The target was the putative inner membrane protein DUF1819, from Bacilli; the sequence shown may be one domain of it.

Target sequence: MIDQVYSTSLTGAGFRFFEFKLVVNLIEKGLTDGEIRKKVLEENLFQEKASSTKRSLPYILNRARVLDNQLRQYILNEPTQMAKQVNFYAIMKTDLLFYEFMDEVIKSKVQDNDLIYERKDINIFFKEKSEANEQIADWSESTLKRLKSSYNRLLLEMGYLIELISIDLIPLQVDDMLRDHLVRIGDKKYVEAMEG
Starting binder sequence: MSFPERVLELTKEQVAAMFERHGGKASEEYALEVAQKVIENQLAGQSGRSEEEKAQILSDNSPKALKFIRELIAAAQ

In silico complex, binder last:
């Protein structure tokens, strides 16, 4: 068994930017995780079925809790594009396989100026990870299909893709303030994964 | 060169590469969409600029990108 623990959390909670900002705001107000769970469910803050909230909230809360105070301020006070980059950073920081996808597939394509992103790229990535990792090898085809769809929707949400069927990969520049902060706190690898 | 000029040069480079990938068959509309996404993705890094300034950079660079796109299309014919 390899030393890394991978997650299928992105089948249960995708980008979820609205919900992420909501939870970050509650953390900033000083609520505990228990208080957040209670408030979100009782007030239907995610504006969805309670069962959907119960499935997604643990992942969104985990993402929000990796943010330091400055990153929370970026979410709450800065333009939407920078706030989306903070959300994307939190996803990579809490989902190792997605980080590895960005690092091994997207970053490599940007660095090599090979701005083609095809269905085979994500298929090869998951095939190789499955061959190298028993945890991933045990995932059903349905789970893999949902993860691939989730990864592509994340790329679309951030502007790496024009549309889900486009083969044109569009590089992203990380915000200068965000880059400087992430480097300062030792998280430069996520900056590199996002912008190449 | 200035930031807006650097973004435009990057945009031209990526649009030209995109045309090559598509065998010179991309529509003007799709090529412009790609160009604007390139510009927008570079502007995403510019929180120090106001939203008004970012909108101005996109507005100024888009016609220049379109002119370049039309030159590429004409050259492929």

Every structure here was modelled and every effect on binding was predicted from such models, so nothing you are about to hear was measured.

The first mutant carried p.Tyr30Lys, in the binder's helix 2. Once this substitution was introduced, the predicted interaction between the binder and the target weakened. Tyr30 had packed against the target's Ile162 and hydrogen-bonded to its Ser166 and Asp168. Lys30 made a salt bridge with the target's Glu163 instead. Probably that one charge pair did not make up for the lost ring and hydrogen bonds. Tyr30 stayed.

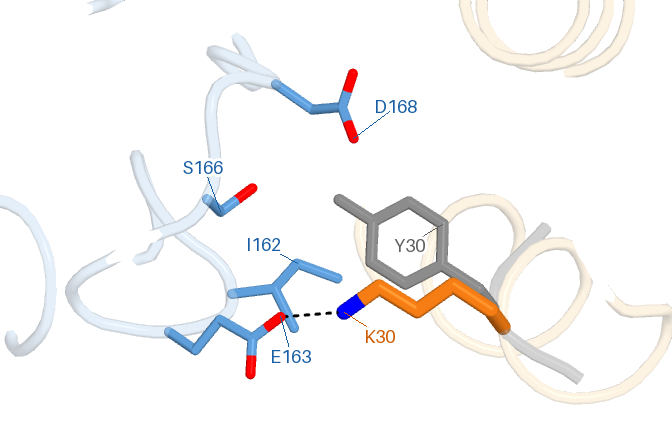
Close-up of p.Tyr30Lys, with the old side chain in gray, the new one in orange, and the target's Ile162, Glu163, Ser166 and Asp168 in blue. In every panel, a dashed line is a polar contact in that particular model; the discussion ignores those that don't recur across predictions.

At the same position we then had p.Tyr30Leu, which was expected to weaken binding. Leu30 kept only a marginal touch on the target's Ile162 and Asp168, and both hydrogen bonds were gone. Leucine is greasy enough for Ile162 but has no polar group to offer Ser166 or Asp168, which likely cost it. The substitution was dropped.

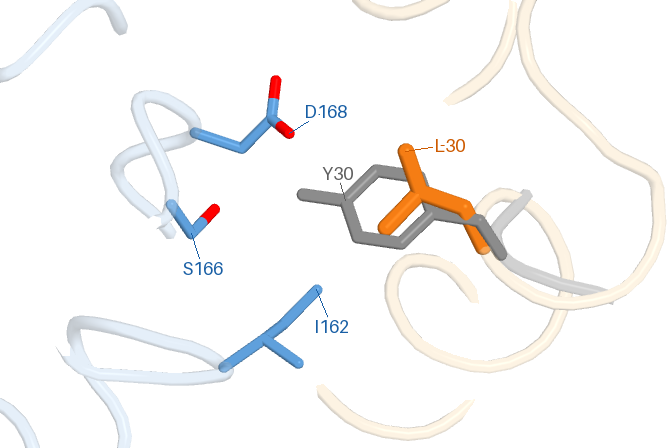
Close-up of p.Tyr30Leu beside the target's Ile162, Ser166 and Asp168.

Further along helix 2 came p.Asn41Tyr. Predicted affinity for this variant went down, and by a large margin. Asn41's side chain had hydrogen-bonded to the backbone of the target's Gly159, Ile170 and Pro171 and packed against Leu172, while its own backbone paired with that of Gln173. With Tyr41, the model gave no placement of the binder that could be trusted. A ring this large was probably too bulky for a spot that asparagine filled so closely. Asn41 was kept.

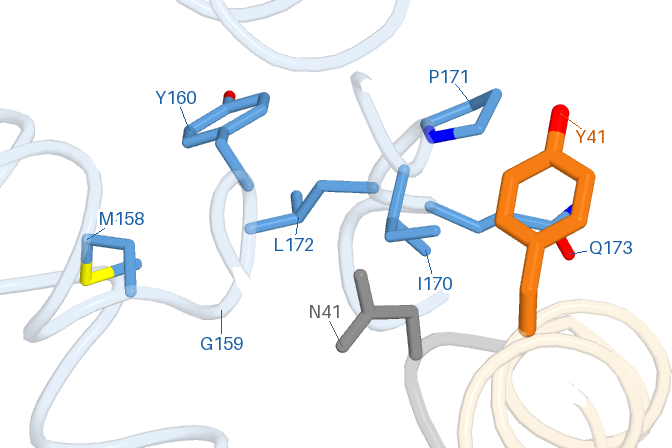
Close-up of p.Asn41Tyr, with the target's Met158, Gly159, Tyr160, Ile170, Pro171, Leu172 and Gln173.

On helix 1, the next mutant had p.Met18Gln. Relative to the best design so far, it was predicted to be detrimental to binding the target. Met18 had packed against the target's Asp168, and Gln18 did the same, so the contacts alone do not explain the drop. One possibility is that the position prefers a hydrophobic side chain to a polar one. Met18 remained.

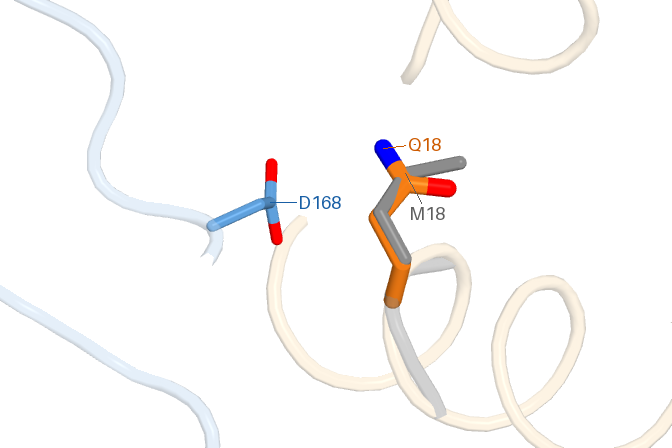
Close-up of p.Met18Gln next to the target's Asp168.

Change: p.Lys37Ile, in the middle of helix 2. Predicted effect on the binder's hold on the target: much looser. Lys37 had lain against the target's Gly159, Ile162 and Ile170. Two of those are isoleucines, so a greasy replacement might sound natural, yet the model could no longer place the binder with confidence. Perhaps the position needs some polarity as well as packing. The substitution was not carried forward.

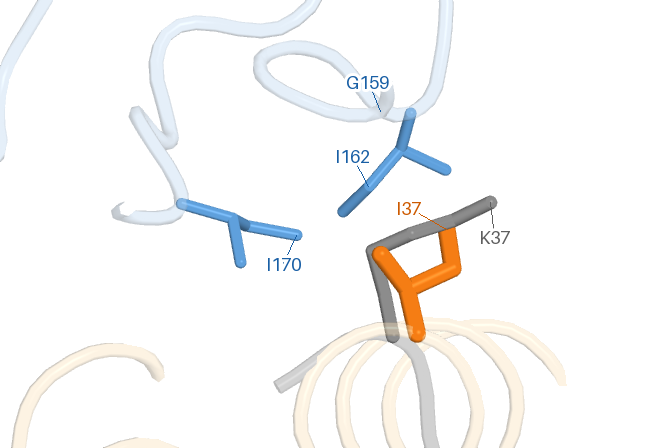
Close-up of p.Lys37Ile with the target's Gly159, Ile162 and Ile170.

Then p.Glu33Ile, also on helix 2. There was reason to expect that it made binding to the target neither stronger nor weaker. Glu33 had only brushed the target's Ile162, whereas Ile33 packed properly against it, one hydrophobic side chain on another. That extra contact brought no predicted gain, and the contacts do not say why. The best design so far kept Glu33.

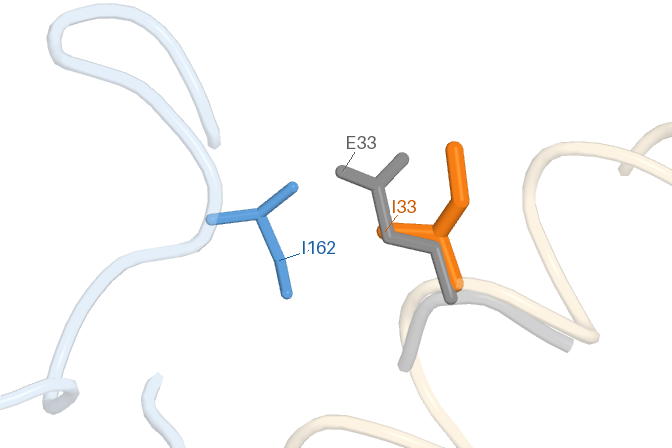
Close-up of p.Glu33Ile and the target's Ile162.

Back at position 37, the mutant was p.Lys37Asn. Once it was introduced, the predicted interaction with the target weakened greatly. Asn37 still packed against the target's Ile162 and Ile170 but lost Gly159. Asparagine is polar but much shorter than lysine, so reach may have been the problem. Lys37 stayed.

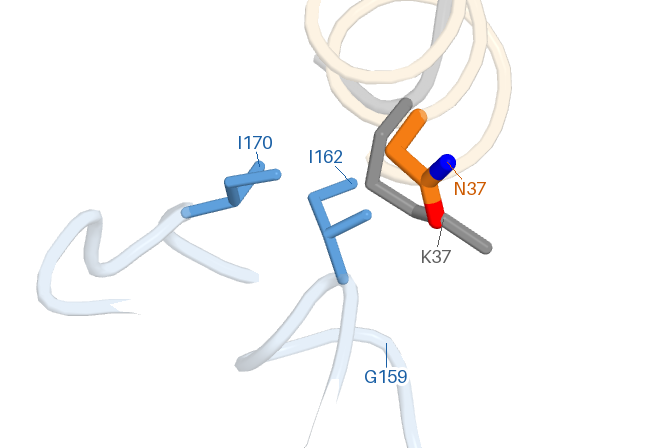
Close-up of p.Lys37Asn with the target's Gly159, Ile162 and Ile170.

The same residue was next changed by p.Lys37Glu, which was expected to weaken binding severely. The contacts with Gly159, Ile162 and Ile170 could not be relied on any more, because the model did not settle on a convincing pose. Glutamate has a fair length, but it swaps a positive charge for a negative one, and that charge was probably unwelcome here. This one was set aside too.

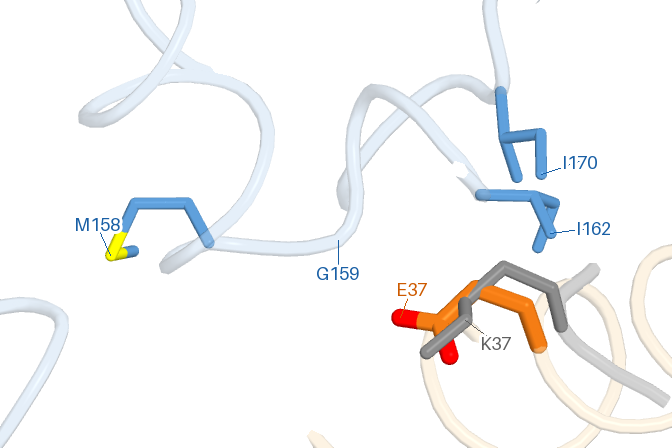
Close-up of p.Lys37Glu with the target's Met158, Gly159, Ile162 and Ile170.

One turn before that lysine sat the site of p.Val34Phe. Predicted affinity for this variant went up. Val34 had packed only against the target's Ile162; Phe34 reached Ile162, Asp168 and Ile170. The larger, aromatic side chain likely covered more of this mostly greasy patch. On helix 1, Gln14 lost its packing on the target's Leu115, but the balance was still favorable. Phe34 was carried forward, and every later mutant was built on it.

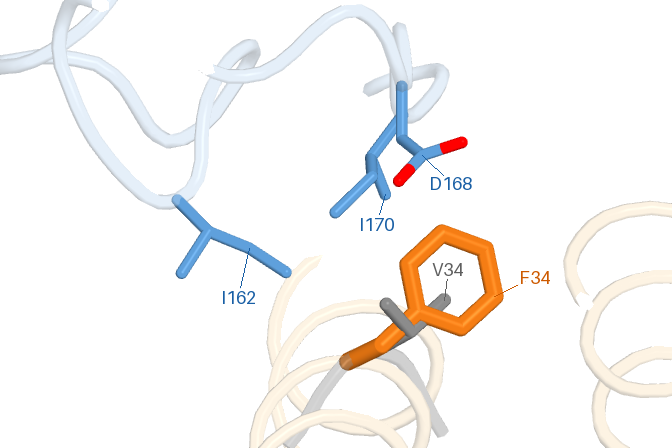
Close-up of p.Val34Phe with the target's Ile162, Asp168 and Ile170.

With Phe34 in place, position 41 was revisited as p.Asn41Gln. Relative to the best design so far, it was predicted to be detrimental to binding. Gln41 hydrogen-bonded to the backbone of the target's Met158 and Gly159, but the bonds to the backbone of Ile170 and Pro171 disappeared, as did the backbone pairing with Gln173. Nearby, Val38 lost Ile170 and Gln42 lost Gln173. The chemistry is the same and only the length differs, so the extra length was probably the trouble. Asn41 held its place.

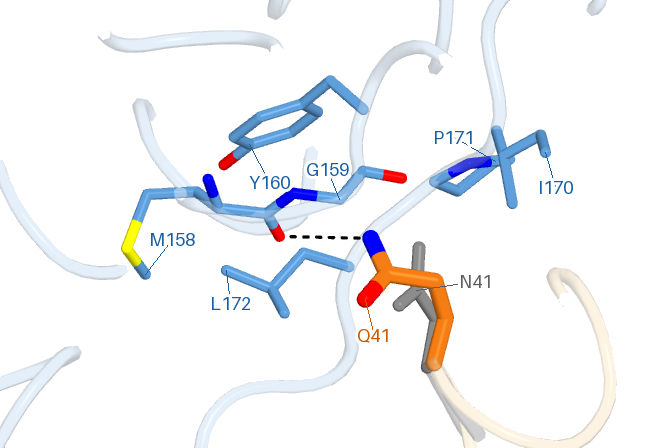
Close-up of p.Asn41Gln with the target's Met158, Gly159, Tyr160, Ile170, Pro171 and Leu172.

Change: p.Gln14Phe, on helix 1. Predicted effect on the hold on the target: looser. Gln14 by now only grazed the target's Leu115, while Phe14 packed against both Leu115 and Pro171. Elsewhere, though, Val38 let go of Ile170, and Asn41 lost its hydrogen bond to the backbone of Ile170 and its backbone pairing with Gln173. The bulky ring may have gained locally at the expense of helix 2. Gln14 was retained.

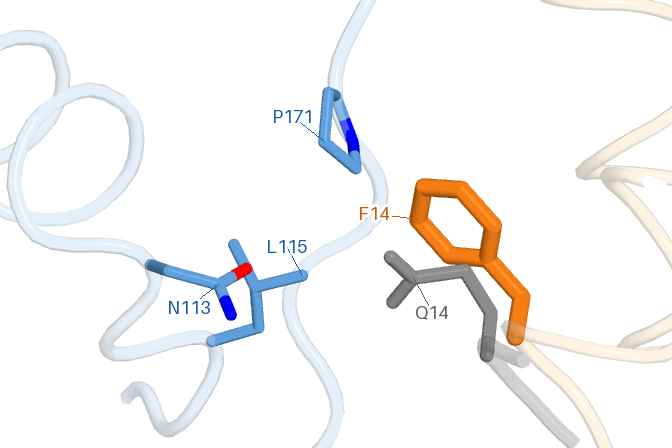
Close-up of p.Gln14Phe with the target's Asn113, Leu115 and Pro171.

The next mutant had p.Ser62Met on helix 3, and there was reason to expect that it made binding to the target weaker. Neither Ser62 nor Met62 had a steady contact with the target. The model did show Val38 losing Ile170 and Asn41 losing its backbone pairing with Gln173, but how a residue so far from the interface would cause that is not visible in the contacts. Ser62 stayed.

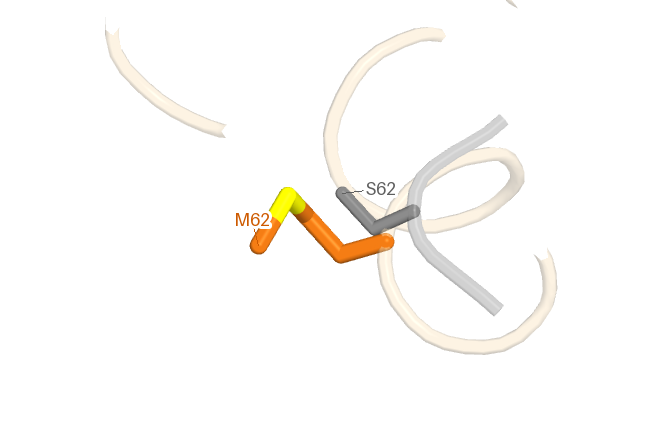
Close-up of p.Ser62Met, where no target residue lies close enough to be drawn.

Position 37 came up again with p.Lys37Asp. Once this was introduced, the predicted interaction with the target became far weaker. Lys37 had been packing against the target's Gly159 and Ile170, and with Asp37 no dependable pose was left. Aspartate is both short and negatively charged, and either feature could be to blame. Lys37 was kept.

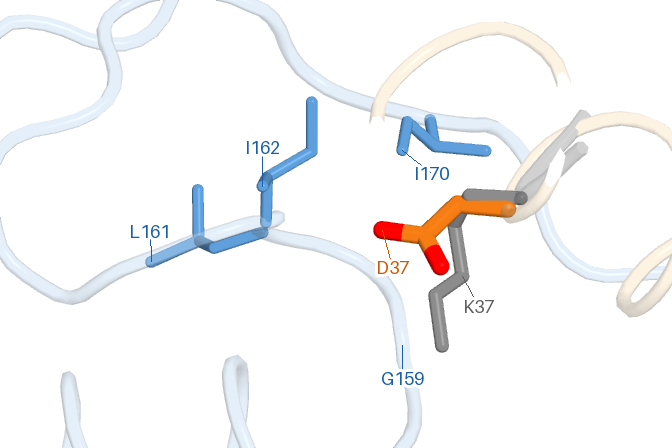
Close-up of p.Lys37Asp with the target's Gly159, Leu161, Ile162 and Ile170.

Towards the end of helix 2 we had p.Gly45Phe, which was expected to weaken binding by a wide margin. Gly45 had paired backbone to backbone with the target's Asp176. With Phe45, the model lost any reliable placement. Glycine has no side chain, so a large ring probably had no room where the two backbones ran so close. Gly45 was left alone.

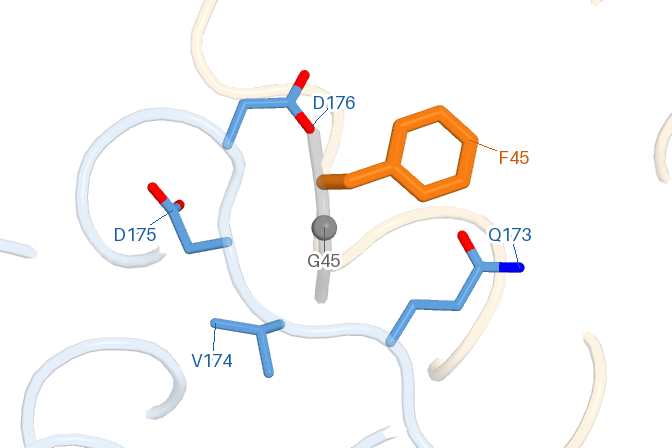
Close-up of p.Gly45Phe with the target's Gln173, Val174, Asp175 and Asp176.

Then came p.Lys37Gln. Predicted affinity for this variant went up. Gln37 packed against the target's Gly159, Ile162 and Ile170. Around it, Met18 regained its packing on Asp168 and Ala44 its packing on Gln81, although Phe34 gave up Ile162. Glutamine is polar, uncharged and longer than asparagine, a combination that none of the other residues seen at this position had. Gln37 joined Phe34 in the best design so far.

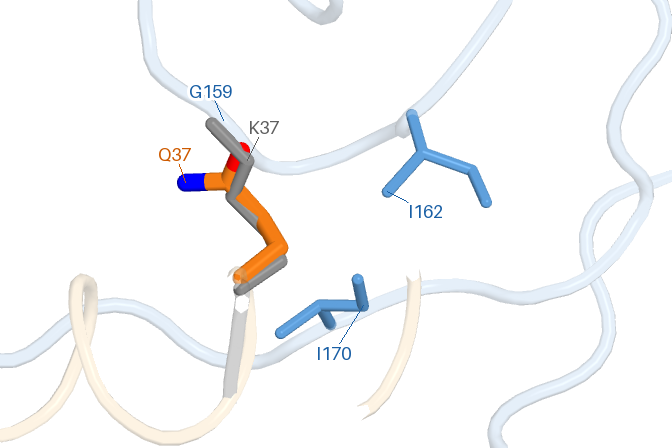
Close-up of p.Lys37Gln with the target's Gly159, Ile162 and Ile170.

On helix 1, the next substitution was p.Met18Leu, predicted to be neutral for binding relative to the best design so far. Leu18 packed against the target's Asp168 just as Met18 had, and His22 picked up a contact with Ile167. Swapping one hydrophobic side chain for another of similar size probably changed little. Met18 was kept.

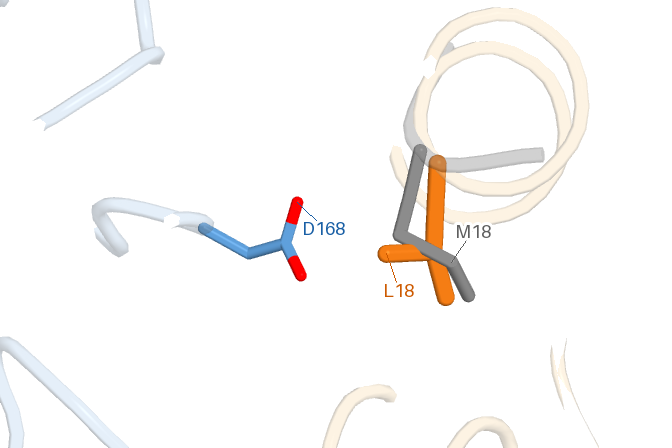
Close-up of p.Met18Leu next to the target's Asp168.

Change: p.Tyr30Asn. Predicted effect on the binder's hold on the target: looser. Tyr30 had packed against the target's Ile162, Glu163 and Asp168 and hydrogen-bonded to Ser166 and Asp168. Asn30 just grazed Ile162. Asparagine is polar, but it is small and has no ring, so it likely could not fill the space. Tyr30 stayed.

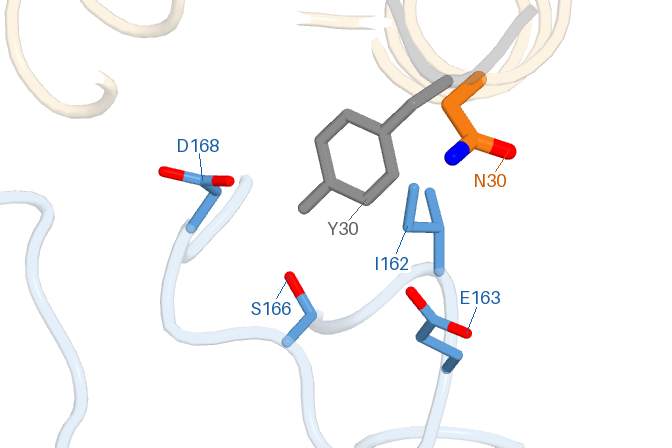
Close-up of p.Tyr30Asn with the target's Ile162, Glu163, Ser166 and Asp168.

For p.Gln14Glu, there was reason to expect that binding to the target became far weaker. Gln14 had only light touches on the target's Leu115, Ile170 and Pro171, and with Glu14 the model found no pose worth trusting. The two side chains are nearly the same size, so the added negative charge is the likely culprit. Gln14 was retained.

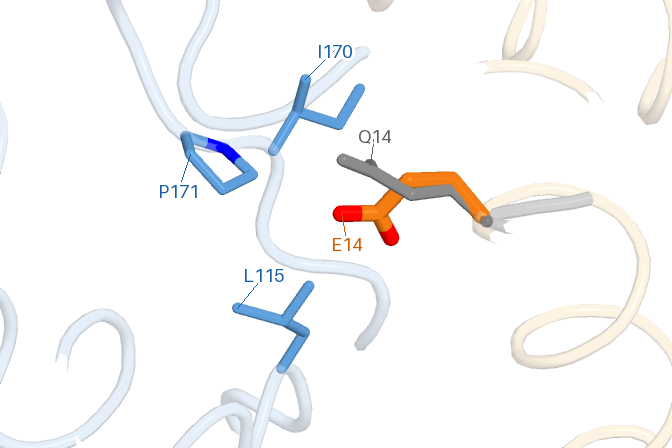
Close-up of p.Gln14Glu, laid onto the earlier design's pose, with the target's Leu115, Ile170 and Pro171.

That left the double mutant p.Val34Phe plus p.Lys37Gln as the overall best, predicted to bind far better than the starting design.

Final binder sequence: MSFPERVLELTKEQVAAMFERHGGKASEEYALEFAQQVIENQLAGQSGRSEEEKAQILSDNSPKALKFIRELIAAAQ

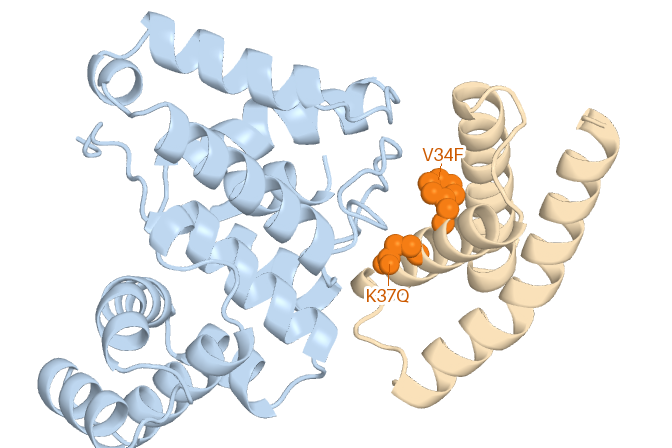
The whole final complex, with the target in pale blue, the binder in pale orange, and the side chains that differ from the start as orange spheres.

So what did this target want from a binder? The predictions favored a helix 2 that carried most of the interface. Position 30 called for tyrosine, whose ring and hydrogen bonds were not replaced by lysine, leucine or asparagine. Position 34 favored a large aromatic over valine, against the target's Ile162, Asp168 and Ile170. Position 37 favored glutamine: isoleucine, asparagine, aspartate and glutamate all fared far worse than lysine, though only aspartate and glutamine were tried alongside Phe34. Position 41 favored asparagine, which fitted the target's backbone from Gly159 to Gln173 better than glutamine or tyrosine, and position 45 favored glycine over phenylalanine.

On helix 1, position 18 favored a hydrophobic side chain, methionine or leucine, over glutamine, and position 14 an uncharged glutamine over phenylalanine or glutamate. Arg21, in a salt bridge with the target's Asp168, and His22, hydrogen-bonded to the same residue, were never varied, so their worth was only inferred. The things to avoid were negative charge at positions 14 and 37, bulk at 41 and 45, and the assumption that one more contact means tighter binding: Ile33 and Phe14 both gained packing without any predicted benefit.